# Reshaping a nanobody against an ASCH domain protein

The starting design is a 114-residue nanobody (VHH), modelled against strands and neighbouring loops of an ASCH domain-containing protein from an unclassified Sphingopyxis. All structures and binding effects described here are computed predictions rather than measurements.

Target sequence: MLSFHGLIWVTRGEEKPLAGKWRAKGKKYRTGAYTLAILRGEHPDEPEMAVFDHLTIERIADGAEITLALTAEQIAAAQGPARPEIEHLVYRLRHHGAEVYSGLFSVHPRSSQVEAPRKLGDG

Starting nanobody: QVQLQESGGGLVQAGGSLRLSCAASGSTGSFLAMGWYRQAPGKQREFVAISFGGQLFYAGSVKGRFTISRDNAKNTVYLQMNSLEPEDTAVYYCNVFYRGRSYWGQGTQVTVSA

In silico complex, binder last:
Amino acid sequence: MLSFHGLIWVTRGEEKPLAGKWRAKGKKYRTGAYTLAILRGEHPDEPEMAVFDHLTIERIADGAEITLALTAEQIAAAQGPARPEIEHLVYRLRHHGAEVYSGLFSVHPRSSQVEAPRKLGDG
Amino acid sequence: QVQLQESGGGLVQAGGSLRLSCAASGSTGSFLAMGWYRQAPGKQREFVAISFGGQLFYAGSVKGRFTISRDNAKNTVYLQMNSLEPEDTAVYYCNVFYRGRSYWGQGTQVTVSA
Repeated sequence: MLSFHGLIWVTRGEEKPLAGKWRAKGKKYRTGAYTLAILRGEHPDEPEMAVFDHLTIERIADGAEITLALTAEQIAAAQGPARPEIEHLVYRLRHHGAEVYSGLFSVHPRSSQVEAPRKLGDG
Repeated sequence: QVQLQESGGGLVQAGGSLRLSCAASGSTGSFLAMGWYRQAPGKQREFVAISFGGQLFYAGSVKGRFTISRDNAKNTVYLQMNSLEPEDTAVYYCNVFYRGRSYWGQGTQVTVSA
């Protein structure tokens, strides 16, 4: 069962958006490997479209802050060959293979008429 | 194949309210996301609101005035639009995501007179 944690808003054609930032609380999260998988749906059996393992990790007193920055090529790979202008995918952030967070990975055109939410409401 | 039926558009005076509905059919499972976009005459389509899981997201221009909600049992998404302004005049499109594919409704016209 997938739990949702937030929205990554990605604009096509930008070289290095900071796509997301997470905080994992607990001493166990200060070390280990993090990955972020992109899937087409929330069902556990959905194939993974892309997996990223070059997340930036900053250790803090009781855990870690994790950030992800993607290139245009990495975003395109996550969408696959069809690459519609507006696409919503699922992300799963994992620590040692165990899910820590999941949410929506939304891809939008560079157009000024489709812009990221300016201030998101509480989920 | 997913099919969408929008309703609830119309003509209203500034300051008024409308509630849009979009019923989705033709899927065997739940929708990842359901939301609304709009397109004003001579402009490109823009984001309004999206419901995803239990989370709600809004464009800055409508936050506080519009409320998105959904009824998962009916696969229906709603947009309650309050304090309408002439700048909200547009065709409003339902957008749903099912298994990585985007589906769009035919649109419903909202016209807000001064």

Residues are numbered sequentially along each chain, not by an antibody scheme. The binder makes extensive use of its framework: Y37 and W104 rest against target I86, and F47 against target W9 and P117. In CDR2, F52 covers target F4, G6, G103 and L104, while F57 meets target L7. In CDR3, F97 lies against target H88, and G100 shares a backbone hydrogen bond with target R40.

Each candidate is compared with the parent sequence, meaning the best design so far.

## 1. I50V

Does binding survive I50V intact?

No, it is predicted to weaken, and the parent sequence stays. In CDR2, I50 only grazes target H88 and L104, yet with valine the binder cannot be placed reliably. Valine is one carbon smaller, so the longer side chain may fill space that matters more than its light contacts suggest.

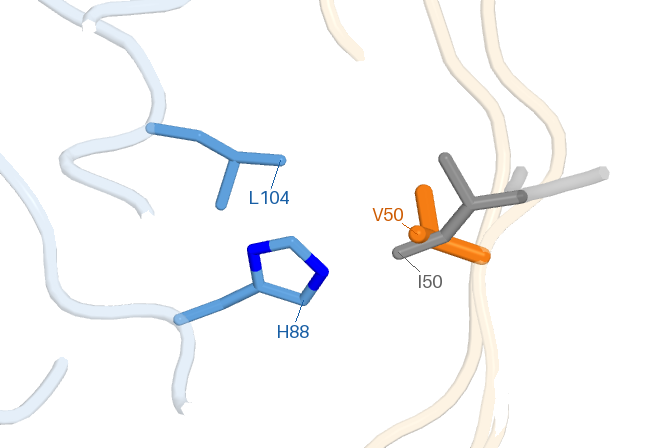
I50V is shown near target H88 and L104, with the old side chain gray, the new one orange and target residues blue. The close-ups each come from a single predicted structure, whose polar contacts are dashed; the text follows the consensus of the predictions, so the two can differ.

## 2. S30L/L32G

How does S30L/L32G affect the binder's recognition of the target?

Predicted recognition suffers, so the pair is dropped. In the parent's CDR1, S30 brushes target E42 and L32 rests against target F4. The candidate has no dependable pose. Glycine removes a hydrophobic side chain, while leucine puts one near an acidic residue, and either could be responsible.

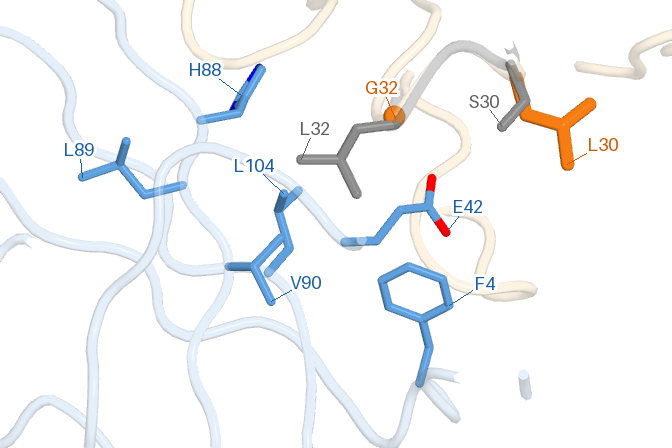
S30L/L32G is laid onto the earlier design's pose, with target F4, E42, H88 and L104 among the residues drawn.

## 3. F31D/G100R

What is the call on F31D/G100R: keep, cut, or indifferent?

Cut; computed binding worsens. Binder F31 has no steady target contact, whereas G100 bonds through its backbone to target R40. No convincing pose emerges after the change. Arginine may be too bulky for the glycine's place, though the new charge in CDR1 could also contribute.

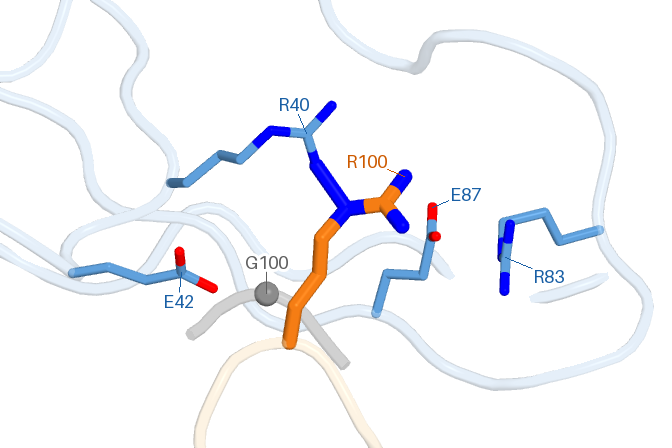
G100R is shown with target R40, E42, R83 and E87.

## 4. G53R/F57Y

Does binding hold up under G53R/F57Y?

Yes, and it is predicted to improve, making this the parent sequence. In CDR2, G53 only skims target F4, but arginine reaches target E42 to form a salt bridge and also hydrogen-bonds to target S102. Tyrosine at 57 preserves the ring's contact with target L7 and adds P117.

Elsewhere, binder Q44 settles against target S111, while binder L32 and F52 lose their packing with target F4. The charge pairing and broader aromatic contact plausibly outweigh that loss, but neither mutation is tested alone.

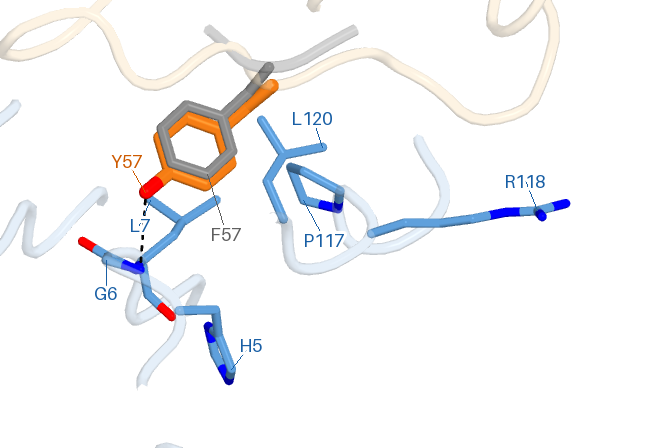
F57Y is shown with target H5, G6, L7, P117, R118 and L120.

## 5. T28S/S102T

Could you help me understand what T28S/S102T does to recognition?

Modelled recognition improves, and both mutations are carried forward. Binder position 28 in CDR1 has no steady target contact either way. In CDR3, S102 also has none, while threonine lightly touches target E87 and H88. Meanwhile, binder Y37 loses a hydrogen bond to target H88, and binder Q44 its packing with target S111. These contacts do not readily explain the gain.

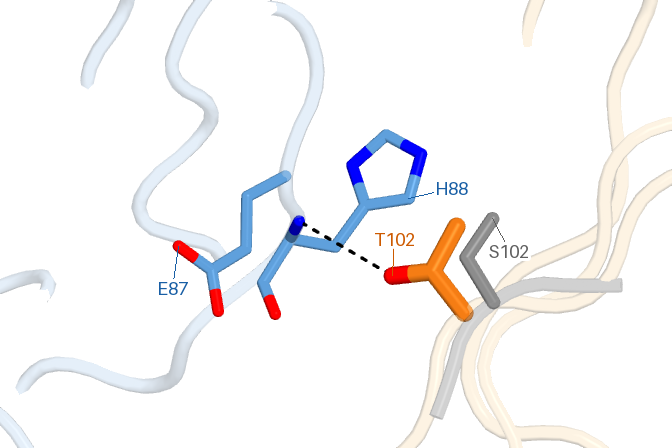
The binder's S102T is shown beside target E87 and H88.

## 6. I50V/Y57M

Keep, cut, or indifferent: where does I50V/Y57M fall?

Cut; predicted binding is far worse. The parent's Y57 lies against target L7 and P117, with I50 just reaching target H88 and L104. The candidate cannot be positioned with confidence. I50V is already unfavorable alone, and replacing a flat ring with flexible methionine may compound the damage.

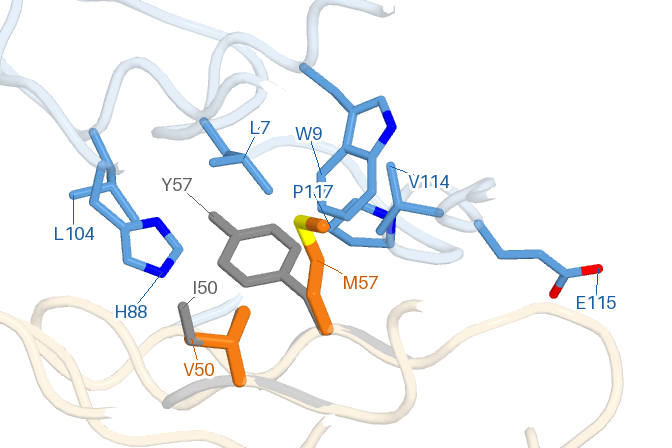
I50V/Y57M is laid onto the earlier design's pose, with target residues including L7, H88, L104 and P117.

## 7. F97H/G100K

Does binding come through F97H/G100K intact?

No, it is expected to weaken, so neither mutation stays. Binder F97 spans target H88, L89, V90 and L104, and the smaller, more polar histidine retains only H88. Where G100 grazes target R40 and G41, lysine lies along R40 and forms a salt bridge with target E46.

The pose also shifts. Binder Y37 trades packing with target H108 for V114, binder R45 gains backbone bonds to target Q113 and E115, and binder R53 loses its bond to the backbone of target S102. The new contacts apparently cannot make up for those lost.

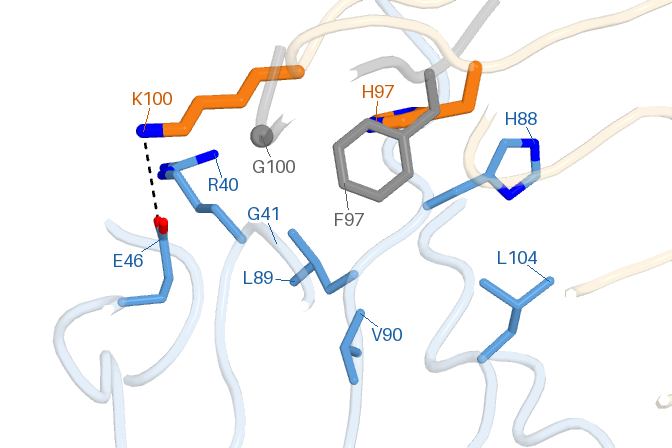
F97H/G100K is shown with target R40, E46, H88, L89, V90 and L104.

## 8. F52M/G100R

What happens to recognition with F52M/G100R?

It suffers greatly in the prediction, and the parent sequence stands. Binder F52 sits against target G103 and L104, and G100 brushes target R40 and G41. No reliable pose remains after the change. A ring may cover that strand better than methionine, but G100R also appears in an earlier weakened candidate, so the blame cannot be divided.

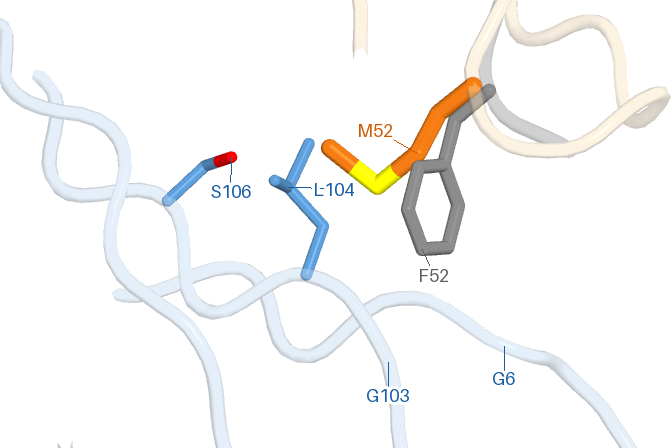
F52M is laid onto the earlier design's pose beside target G6, G103, L104 and S106.

## 9. L56G

Can you give me a call on L56G: keep, cut, or indifferent?

Indifferent; predicted binding is about flat, and the parent keeps its leucine. In CDR2, L56 has no steady target contact, and glycine makes only glancing contact with target K119 and L120. The side chain seems to contribute little in this parent.

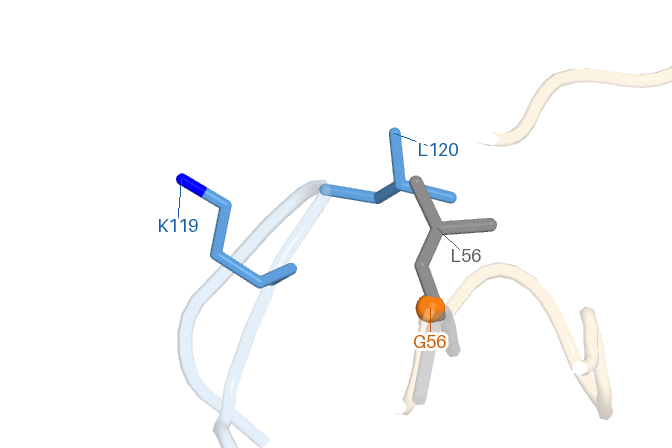
L56G is shown near target K119 and L120.

## 10. N95H

Does binding survive N95H?

It weakens in the model, so asparagine stays. At the base of CDR3, N95 hydrogen-bonds to target H88. Histidine rests against the same residue but lacks the bond. This single mutation suggests that a compact hydrogen-bonding partner suits the spot better than a larger ring.

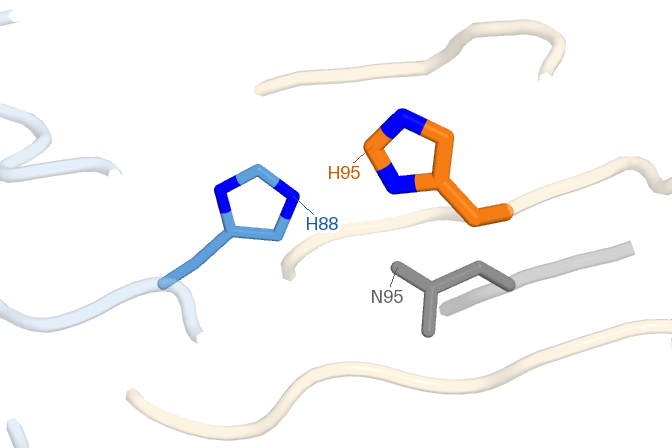
N95H is shown beside target H88.

## 11. G100N/T102Y

How well does the binder recognise the target after G100N/T102Y?

Predicted recognition is much poorer, and the pair is discarded. Both CDR3 positions make only light contact in the parent, G100 with target R40 and G41, and T102 with target E87 and H88. The candidate's placement is uncertain. Larger side chains may crowd the interface, or the loop may need glycine's backbone freedom.

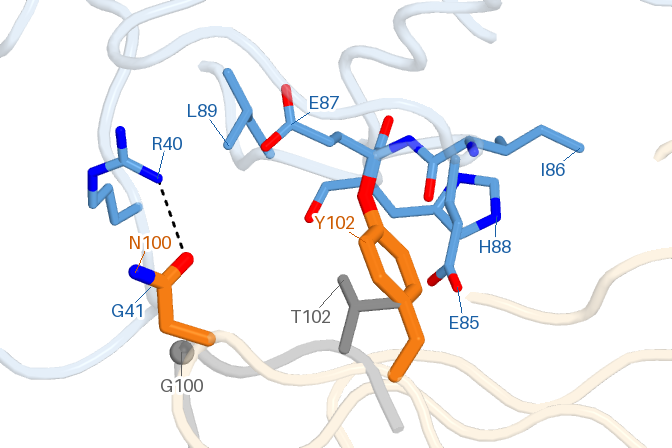
G100N/T102Y is shown with target R40, G41 and E85 through L89.

## 12. Y98G

Is Y98G one to keep, one to cut, or a matter of indifference?

Keep; computed binding improves, and this becomes the parent sequence. Neither tyrosine nor glycine at this CDR3 position touches the target steadily, so contacts offer no explanation. Removing the ring might help the loop settle.

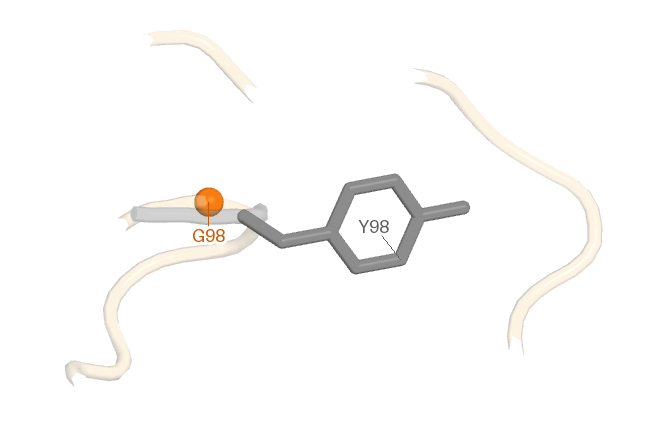
Y98G is shown with no target residue close enough to draw.

## 13. Y58N/T102D

Does binding withstand Y58N/T102D?

Yes, and it is predicted to strengthen, so both mutations join the parent sequence. In CDR2, Y58 shares a backbone hydrogen bond with target E115, whereas asparagine pairs with the backbone of target R118 and rests against L120. In CDR3, T102 only skims target H88, but aspartate nestles against it and hydrogen-bonds to both its backbone and its side chain, a role suited to a short carboxylate.

Binder Y37 gains packing with target H88, and binder Q55 with target K119. Binder F47 moves from target V114 to P117, and binder K63 loses its packing and salt bridge with target E115. The gain could come from the hold on H88, the rearranged loop contacts, or both.

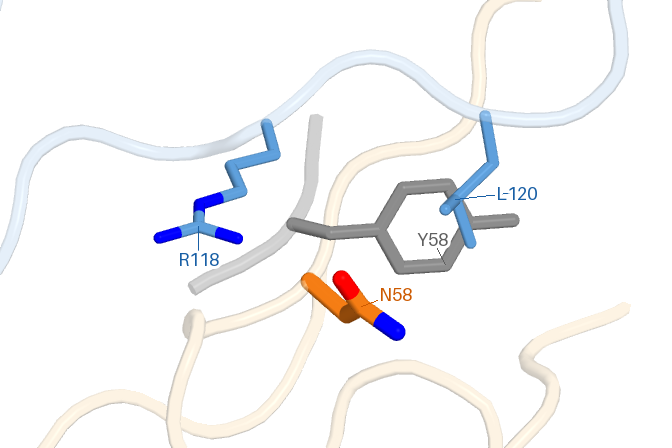
Y58N is shown with target R118 and L120.

## 14. G100D/R101N

I wonder, what effect does G100D/R101N have on recognition?

Modelled recognition suffers, and the parent is unchanged. Binder G100 lightly touches target R40 and G41, while aspartate brings a negative charge close to target E46, probably causing repulsion. Binder position 101 has no steady contact either way, though losing its positive charge could matter too. Binder F52 gains contact with target G6, but target H88 loses its packing with binder Y37 and a hydrogen bond with binder D102.

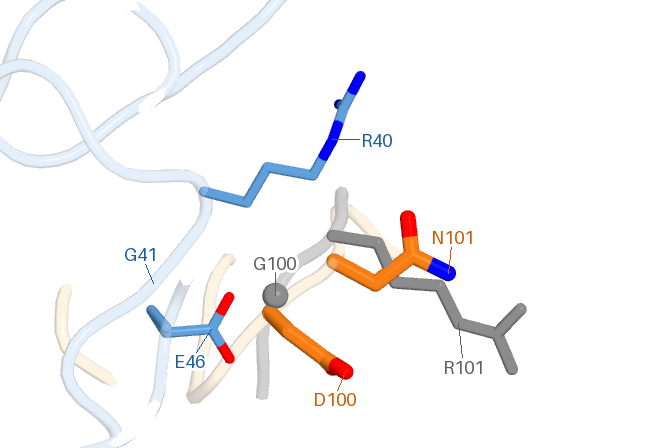
G100D/R101N is shown with target R40, G41 and E46.

## 15. F52H/L56A

What is the verdict on F52H/L56A: keep, cut, or indifferent?

Cut; predicted binding worsens. Histidine at binder position 52 retains target G103 and L104 and adds a hydrogen bond to the L104 backbone, but loses target L7. In this parent, binder L56 lies against target L120 and shares a backbone bond with it, whereas alanine merely brushes target P117.

Binder Q55 also lets go of target K119, and binder N58 loses its backbone bond to target R118. Although L56G is neutral earlier, leucine may matter now that CDR2 runs along this loop. The histidine could equally be at fault.

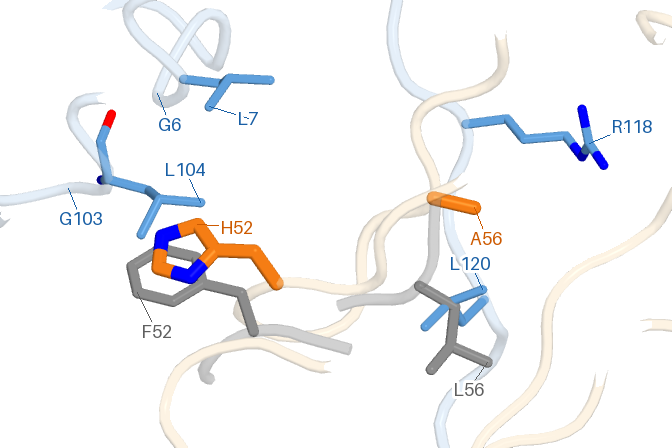
F52H/L56A is shown with target G6, L7, G103, L104, R118 and L120.

## 16. D102T

Does binding survive D102T intact?

No, it is predicted to weaken, so aspartate stays. Threonine gives up the hydrogen bonds and close fit with target H88, leaving only a light touch, and binder Y37 loses its packing there as well. Because N58 remains, this reversal isolates binder position 102 and supports a contribution from the aspartate itself.

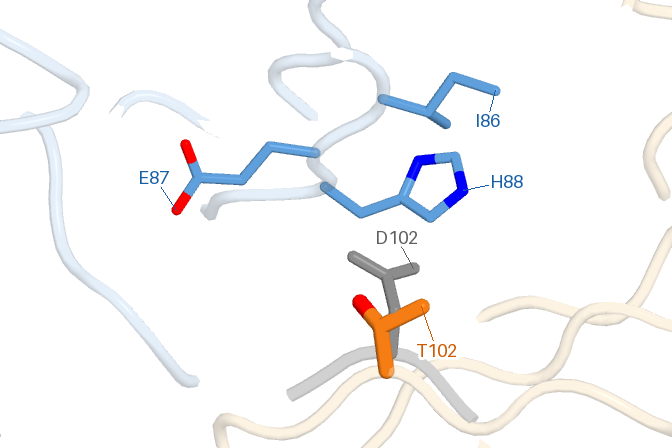
D102T is shown with target I86, E87 and H88.

## What does this target want from a binder?

The best design is candidate 13, with far better predicted binding than the start. It carries T28S/G53R/F57Y/Y58N/Y98G/S102D.

Final nanobody: QVQLQESGGGLVQAGGSLRLSCAASGSSGSFLAMGWYRQAPGKQREFVAISFRGQLYNAGSVKGRFTISRDNAKNTVYLQMNSLEPEDTAVYYCNVFGRGRDYWGQGTQVTVSA

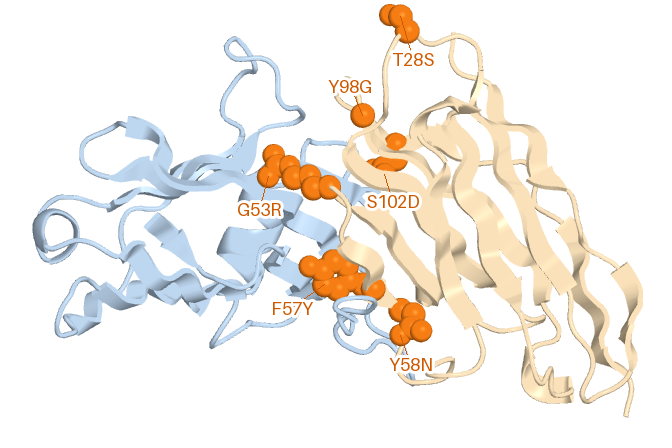
The whole final complex shows the target in pale blue, the binder in pale orange and the side chains that differ from the start as orange spheres.

The predictions favor surrounding target H88 with both polar and hydrophobic partners. Binder N95 and D102 supply short hydrogen-bonding side chains, Y37 bonds and packs, and I50 and F97 provide nonpolar bulk. Single mutations support I50, N95 and D102 most directly. Nearby, binder Y37, R45 and W104 cover target I86.

They also favor aromatic rings on the neighbouring surface: binder F52 over target L7, G103 and L104, binder Y57 against target L7 and P117 through K119, and binder F47 against target W9 and P117. Binder R53 offers a positive charge to target E42, while binder L56 and N58 pair with the backbones of target L120 and R118. Support for these choices comes from contacts and paired mutations, so their individual worth is less certain.

In CDR3, the predictions favor glycine at 98 and leaving G100 alone, since every candidate replacing G100 fares worse, though always with a second mutation. They argue against shortening I50, putting histidine at 95, or exchanging the binder's rings at 52, 57 and 97 for the flexible or more polar residues tried. A new salt bridge or hydrogen bond does not ensure better predicted binding when existing packing is lost along the way.